Researcher: The target is a bacterial DNA-binding protein of the MmcQ/YjbR family, and the site spans several strands and neighbouring loops. The binder is a nanobody, with residues numbered sequentially along each chain.

Target sequence: MTLESLRKFCKKLPHVTEDVKWGNDLCFLIGGKMFAVASLDPTEGHAVAFKCTPEEFASLIEVEGIIPAPYMARNHWVLLERFDALRDAEIEAQVRKSYGLVKAKLTKRALMELEAPAKRGGAETRRRSTKKNKQSKAR

Starting nanobody: QLQLVESGGGLVQAGGSMRLSCAASGFSDTYIFGWHRQAPGKQRELVAKIYGDYTGYDDSVKGRFTISRDNTKNTVYLQMNSLKVEDTAVYYCAAVNYNTGLFKEYWGQGTQVTVSS

The two are predicted to dock like this:
Amino acid sequence: MTLESLRKFCKKLPHVTEDVKWGNDLCFLIGGKMFAVASLDPTEGHAVAFKCTPEEFASLIEVEGIIPAPYMARNHWVLLERFDALRDAEIEAQVRKSYGLVKAKLTKRALMELEAPAKRGGAETRRRSTKKNKQSKAR
Amino acid sequence: QLQLVESGGGLVQAGGSMRLSCAASGFSDTYIFGWHRQAPGKQRELVAKIYGDYTGYDDSVKGRFTISRDNTKNTVYLQMNSLKVEDTAVYYCAAVNYNTGLFKEYWGQGTQVTVSS
Repeated sequence: MTLESLRKFCKKLPHVTEDVKWGNDLCFLIGGKMFAVASLDPTEGHAVAFKCTPEEFASLIEVEGIIPAPYMARNHWVLLERFDALRDAEIEAQVRKSYGLVKAKLTKRALMELEAPAKRGGAETRRRSTKKNKQSKAR
Repeated sequence: QLQLVESGGGLVQAGGSMRLSCAASGFSDTYIFGWHRQAPGKQRELVAKIYGDYTGYDDSVKGRFTISRDNTKNTVYLQMNSLKVEDTAVYYCAAVNYNTGLFKEYWGQGTQVTVSS
């Protein structure tokens, strides 16, 4: 799996947005919350981090190239140091599970805003591709 | 509540070295720390970050700058070598905790670094 194929996979999930934080953290979000984080810098020694169930967290950290995510292990996030630590289909399955876990914890208001039609007047204003500084993501 | 205080900035000649320090009160091993900089008229940009045993650097500073942390002193450092005039900026210490899946940032007040030719 490559970074670009991961981005394509995440884009197919409903209501997913992406944002770059701290130079090179490519964050994939649902309802304003991260469900996967990838590095844009190949020299950092990480490929992707995502949330797991407690059971899958315990088994995945036993795999070579998979560690508890240093800043998120208490929430059962793992970090793949390389994309080949799992097969592509396994990464996709885990990222889809992470998406579901994070979406399930969204507030009722956040879920309603995601599923509502976009009917804001003047919606074309401030929709620059460079930043997510719009209130429309608060659907 | 995490508070961050930078020190060590000032005036330095091009080619020189300088070390910035960031004292962190409320320090926890769940924070990612970084140095950002903002030159006049430019957007704030990441310079370096450190989390666990991993570091990340902007391409413009690789090989010249080194981020490190001392957990016994609750302090993060930025060693800046081979300084260039283009490195002139206000340098900010920052921390983030991804604990809840939210990106919550904490920022220091900044320290001026001026590199003269």

How do they meet?

Modeller: Every structure and outcome here is a computed prediction, with nothing measured experimentally. Target Trp22 lies among binder Ile32, His36, Leu46, Lys49, Ala94 and Val96. The nanobody's CDR2 loop reaches target His46, Pro70 and Glu81, while CDR3 meets target Lys21, Met34 and Met72.

Researcher: What does G34F in CDR1 do?

Modeller: It is expected to hurt. Binder Gly34 only grazes target Trp22, and with phenylalanine there the nanobody cannot be placed reliably. There may be no room for a ring.

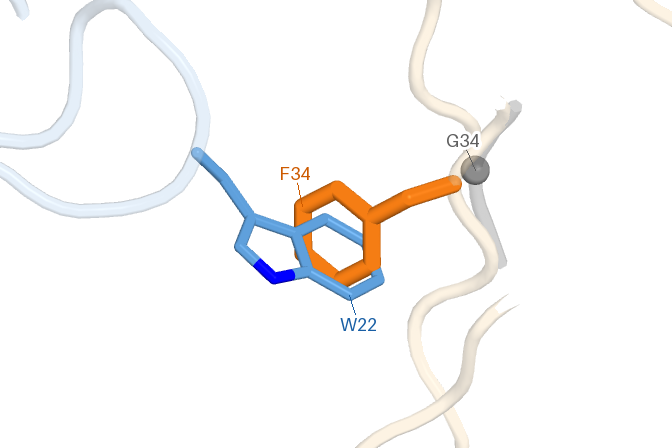
G34F overlaid on the earlier pose near target Trp22, with the old residue gray, the new one orange and the target blue. These views use one predicted model apiece and draw its polar contacts as dashes; the text goes by what most predictions agree on, which may be fewer bonds.

Researcher: And I32F in CDR1, with Y98W and E105I in CDR3?

Modeller: Predicted affinity is lower than at the start. Originally, binder Ile32 and Glu105 touch target Trp22, while binder Tyr98 meets target Asp25, Met34 and Met72. Isoleucine cannot make the glutamate's hydrogen bond and larger rings may crowd the site, but the new pose is too uncertain to tell.

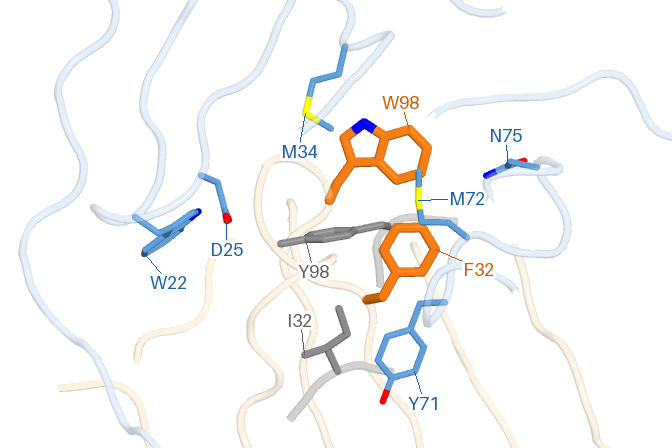
Y98W and I32F with target Trp22, Asp25, Met34 and Met72.

Researcher: What about G34L?

Modeller: It underperforms the start in silico, with no dependable pose. Both an aliphatic and an aromatic replacement fare worse than glycine, suggesting tight space beside target Trp22.

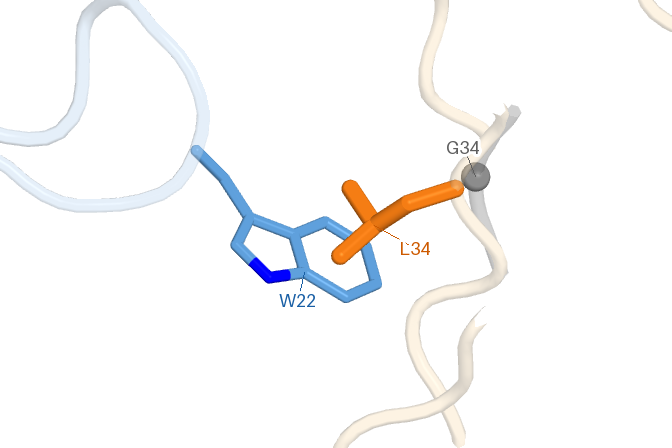
G34L overlaid on the earlier pose, with target Trp22.

Researcher: How does I32A fare alongside A95R in CDR3?

Modeller: That design is less likely to bind, by the model, and its placement is unclear. It shortens binder Ile32, which rests against target Trp22, and puts a long, charged side chain where binder Ala95 hardly reaches that ring. Either change could be responsible.

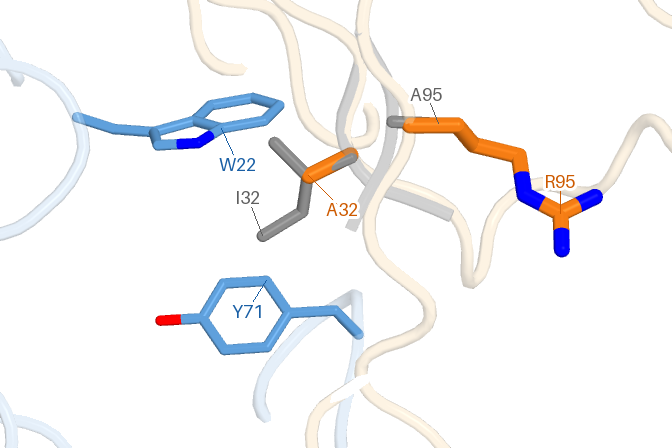
I32A and A95R overlaid on the earlier pose, with target Trp22 and Tyr71.

Researcher: And G52Q and G56R in CDR2, with A94S in CDR3?

Modeller: The modelled interaction gets weaker. The two glycines skim target Pro70 and Glu44, respectively, and binder Ala94 touches target Trp22. Arginine might seem suited to the nearby glutamate, but no trustworthy pose emerges to show a pairing or explain the loss.

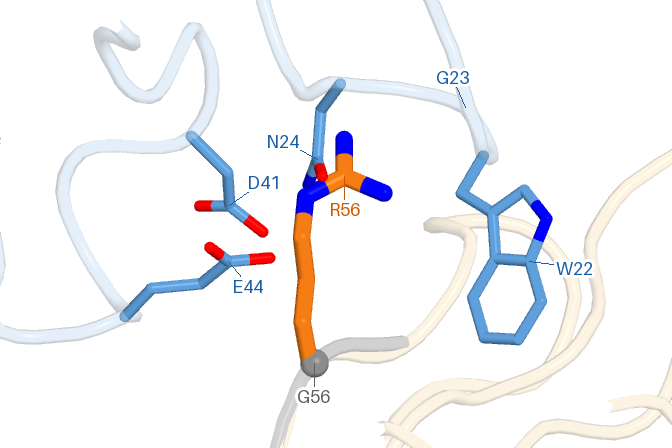
G56R overlaid on the earlier pose, with target Asn24, Asp41 and Glu44.

Researcher: What does Y98L do alone?

Modeller: It is expected to hurt, so the start remains the best design so far. Binder Tyr98 hydrogen-bonds to target Asp25 and lies against target Met34 and Met72. Leucine's contacts are uncertain, but it lacks both the hydroxyl and the ring, and either could matter.

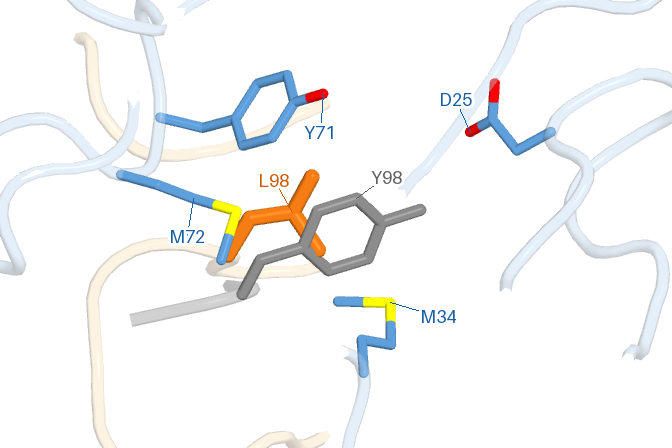
Y98L overlaid on the earlier pose, with target Asp25, Met34 and Met72.

Researcher: What about Y98F, N99E and F103L, all in CDR3?

Modeller: Predicted affinity is about the same. Binder Phe98 keeps target Met72 but loses Asp25 and Met34. Binder Glu99 retains a hydrogen bond to target Asn75, now through backbone, and adds a salt bridge to target Arg74. Binder Leu103 keeps target Lys21 and adds Cys27 and Met34, while binder Lys49 loses its bond to target Asn24. Gains and losses may cancel, and the changes are not kept.

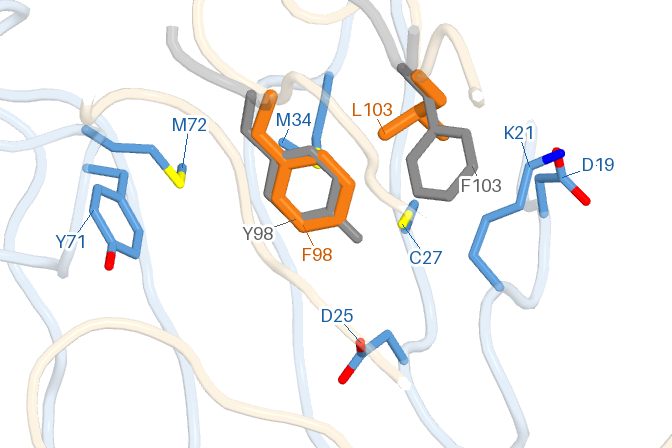
F103L and Y98F with target Lys21, Cys27, Met34 and Met72.

Researcher: And F33M in CDR1 with G56I?

Modeller: This outperforms the start in silico and becomes the best design so far. Binder position 33 hardly reaches target Trp22 either way, whereas Ile56 offers a nonpolar surface to target His46 that glycine lacked. Binder Lys62 gains a salt bridge to target Glu44, though some contacts with target Trp22, Asn24 and Ile67 go. The isoleucine's packing may contribute, but neither change is isolated.

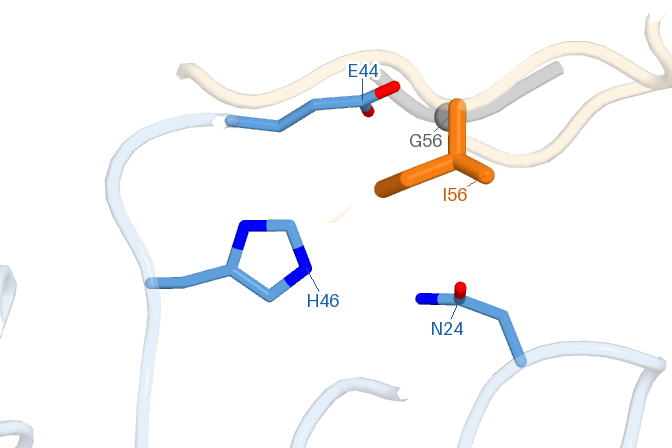
G56I with target Asn24, Glu44 and His46.

Researcher: On that design, what do A94L, T100W and E105I do in CDR3?

Modeller: Predicted affinity is far lower, and no reliable pose remains. Binder Ala94 and Glu105 both contact target Trp22, while binder Thr100 just brushes target Lys33. Added bulk and a lost hydrogen bond to the tryptophan are plausible causes.

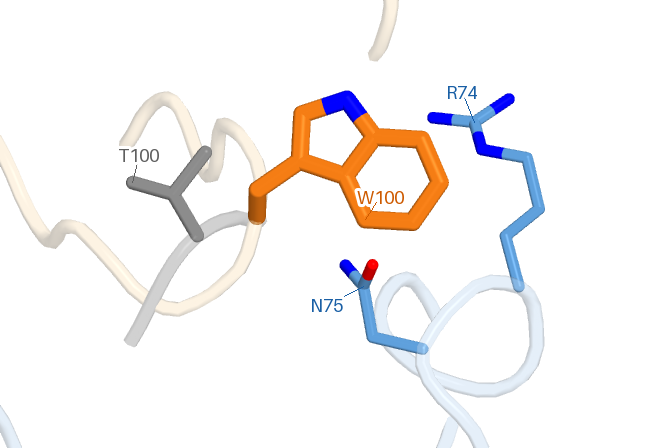
T100W overlaid on the earlier pose, with target Arg74 and Asn75.

Researcher: And M33F, V96Y and N99W?

Modeller: By the model, this is less likely to bind than the best design so far. It restores binder Phe33 and puts large rings where binder Val96 meets target Trp22 and binder Asn99 bonds to target Asn75. CDR3 may become crowded, but the new contacts cannot be assigned.

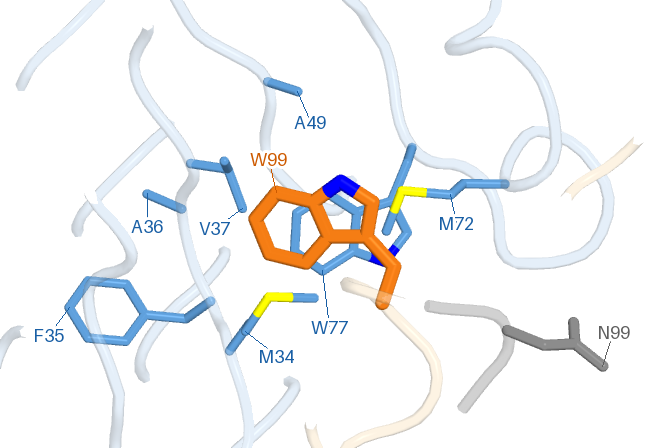
N99W overlaid on the earlier pose, with target Met34, Met72 and Trp77.

Researcher: What does E105D do?

Modeller: The modelled interaction gets stronger, and the change is kept. Binder Asp105 preserves the glutamate's hydrogen bond to target Trp22 and adds packing and a salt bridge with target Lys21. Other contacts shift too, but the shorter side chain seems to position the same charge better.

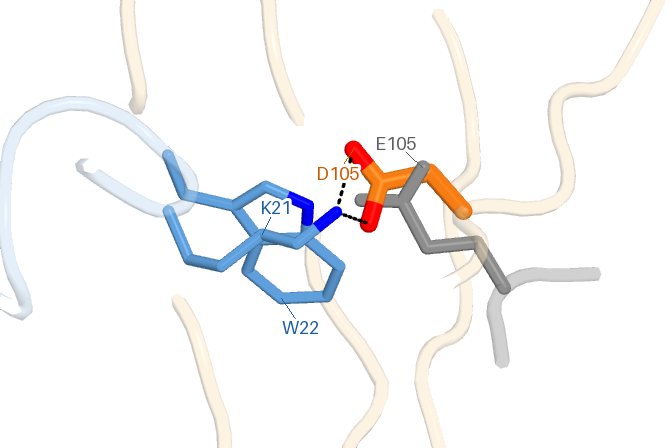
E105D with target Lys21 and Trp22.

Researcher: How about Y54R and I56T in CDR2?

Modeller: The pair underperforms the best design so far in silico. Binder Tyr54 touches target Leu79 and hydrogen-bonds to target Glu81, whereas arginine here only lies against target Pro70. Binder Thr56 loses the isoleucine's contact with target His46. Either loss could account for the result.

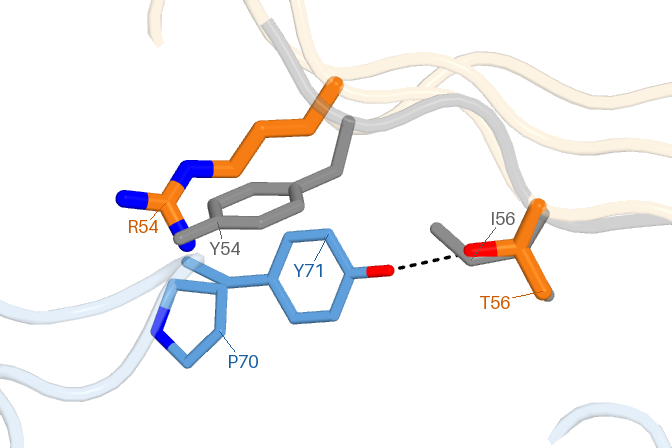
Y54R and I56T near target Pro70 and Tyr71, with the old binder overlaid on the new pose.

Researcher: And G52D, Y98F and L102T?

Modeller: Together they are expected to hurt a great deal. Beforehand, binder Gly52 makes a backbone hydrogen bond to target Tyr71, binder Tyr98 bonds to target Asp25, and Leu102 in CDR3 has no consistent partner. Afterwards the pose is unreliable, so contacts do not explain the drop.

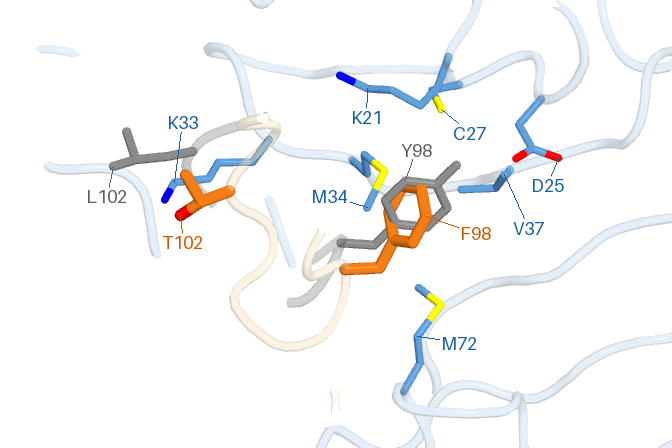
Y98F and L102T with target Asp25, Lys33, Met34 and Met72.

Researcher: What about V96L, Y98F and T100G?

Modeller: Predicted affinity is far higher, and all three carry forward. Binder Leu96 stays against target Trp22. Binder Phe98 gives up the bond to target Asp25 but nestles among target Met34, Met72, Asn75 and Trp77, largely nonpolar surroundings that suit a plain ring. Binder Gly100 gains a backbone hydrogen bond to target Lys33, where threonine had no stable contact. Binder Gly101 and Leu102 now engage target Met34, through backbone pairing and packing respectively. Glycine's flexibility may let the loop settle closer, though the credit belongs to the set.

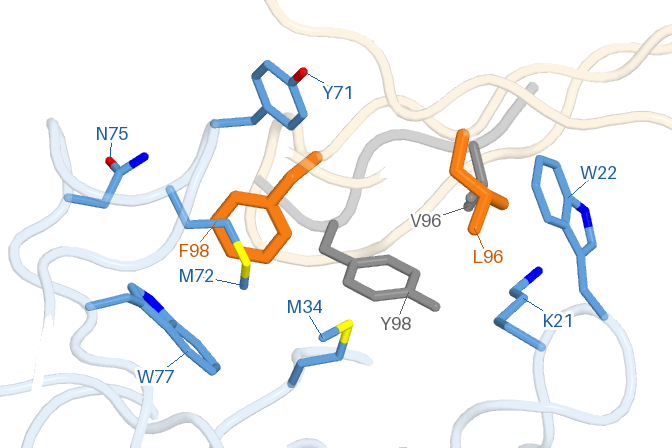
Y98F and V96L with target Trp22, Met34, Met72 and Trp77.

Researcher: And I32A, G52D and Y54R?

Modeller: This is more likely to bind, by the model, and becomes the best design so far. Binder Arg54 replaces tyrosine's hydrogen bond to target Glu81 with a salt bridge and bonds to the backbone of target Glu44 and Gly45. Binder Asp52 trades glycine's bond to target Tyr71 for contact with Pro70. Binder Ala32 largely gives up packing on target Trp22 and Tyr71, while nearby binder Asp29 pairs with target Arg74. Each change appeared earlier in a design that underperformed, so context seems to matter.

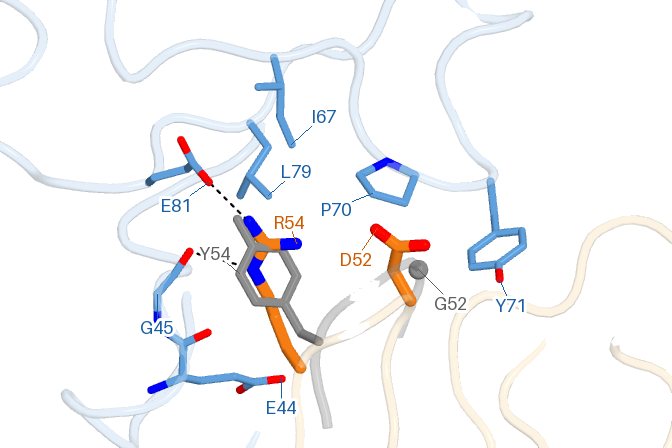
Y54R and G52D with target Glu44, Gly45, Pro70 and Glu81.

Researcher: What does A32M do?

Modeller: The modelled interaction gets much weaker. Methionine restores packing against target Trp22, yet binder Asp29 loses its salt bridge to target Arg74 and CDR2 contacts rearrange. The long side chain may nudge the loops out of place.

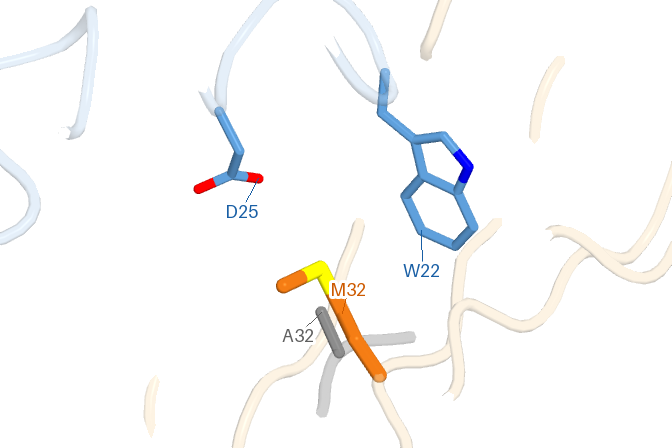
A32M with target Trp22 and Asp25.

Researcher: And A32S with R54I?

Modeller: It underperforms the best design so far by a wide margin in silico. Binder Ser32, like alanine, scarcely reaches target Trp22. Binder Ile54 touches target Glu44 and His46 but cannot reproduce arginine's hydrogen bonds or its bridge to target Glu81, and binder Lys49 loses its bridge to target Glu44. Removing a positive charge from this acidic patch is the likelier cause, though it is not isolated.

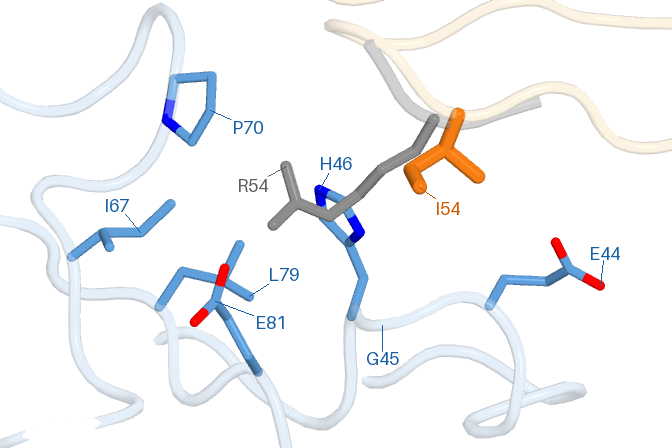
R54I with target Glu44, Gly45, His46 and Glu81.

Researcher: Which design is best overall?

Modeller: The one carrying I32A, F33M, G52D, Y54R, G56I, V96L, Y98F, T100G and E105D. Its predicted affinity is far higher than the start's, and its interface is modelled with confidence.

Final sequence: QLQLVESGGGLVQAGGSMRLSCAASGFSDTYAMGWHRQAPGKQRELVAKIYDDRTIYDDSVKGRFTISRDNTKNTVYLQMNSLKVEDTAVYYCAALNFNGGLFKDYWGQGTQVTVSS

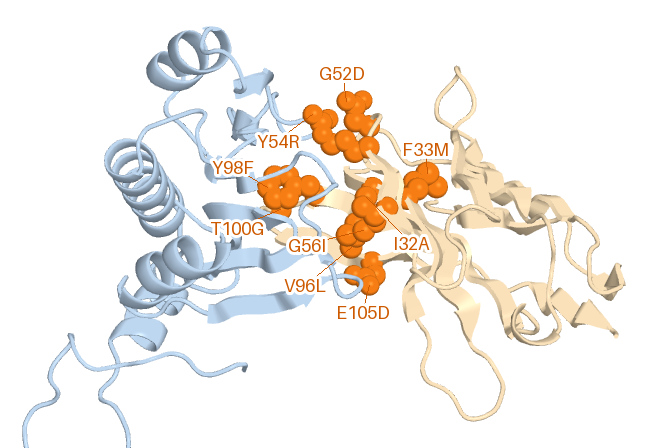
The whole final complex, with the target pale blue, the binder pale orange and side chains that differ from the start as orange spheres.

Researcher: What does this target want from a binder?

Modeller: The predictions favor enclosing target Trp22 with binder His36, Leu46, Lys49, Ala94 and Leu96. They favor nonpolar side chains around target Met34, supplied by binder Phe98, Leu102 and Phe103, with binder Gly100 and Gly101 making backbone hydrogen bonds alongside. Binder Tyr51 covers target Pro70 and Tyr71.

Complementary charges complete the interface: binder Asp105 pairs with target Lys21, binder Asp29 with target Arg74, binder Lys49 with target Asp25 and Glu44, and binder Arg54 with target Glu81.

Single changes argue against bulk at binder position 34, methionine at 32 and leucine at 98. Enlarging binder Ala94 or removing the charge at 54 or 105 also looks unfavorable, though that evidence comes only from combined changes.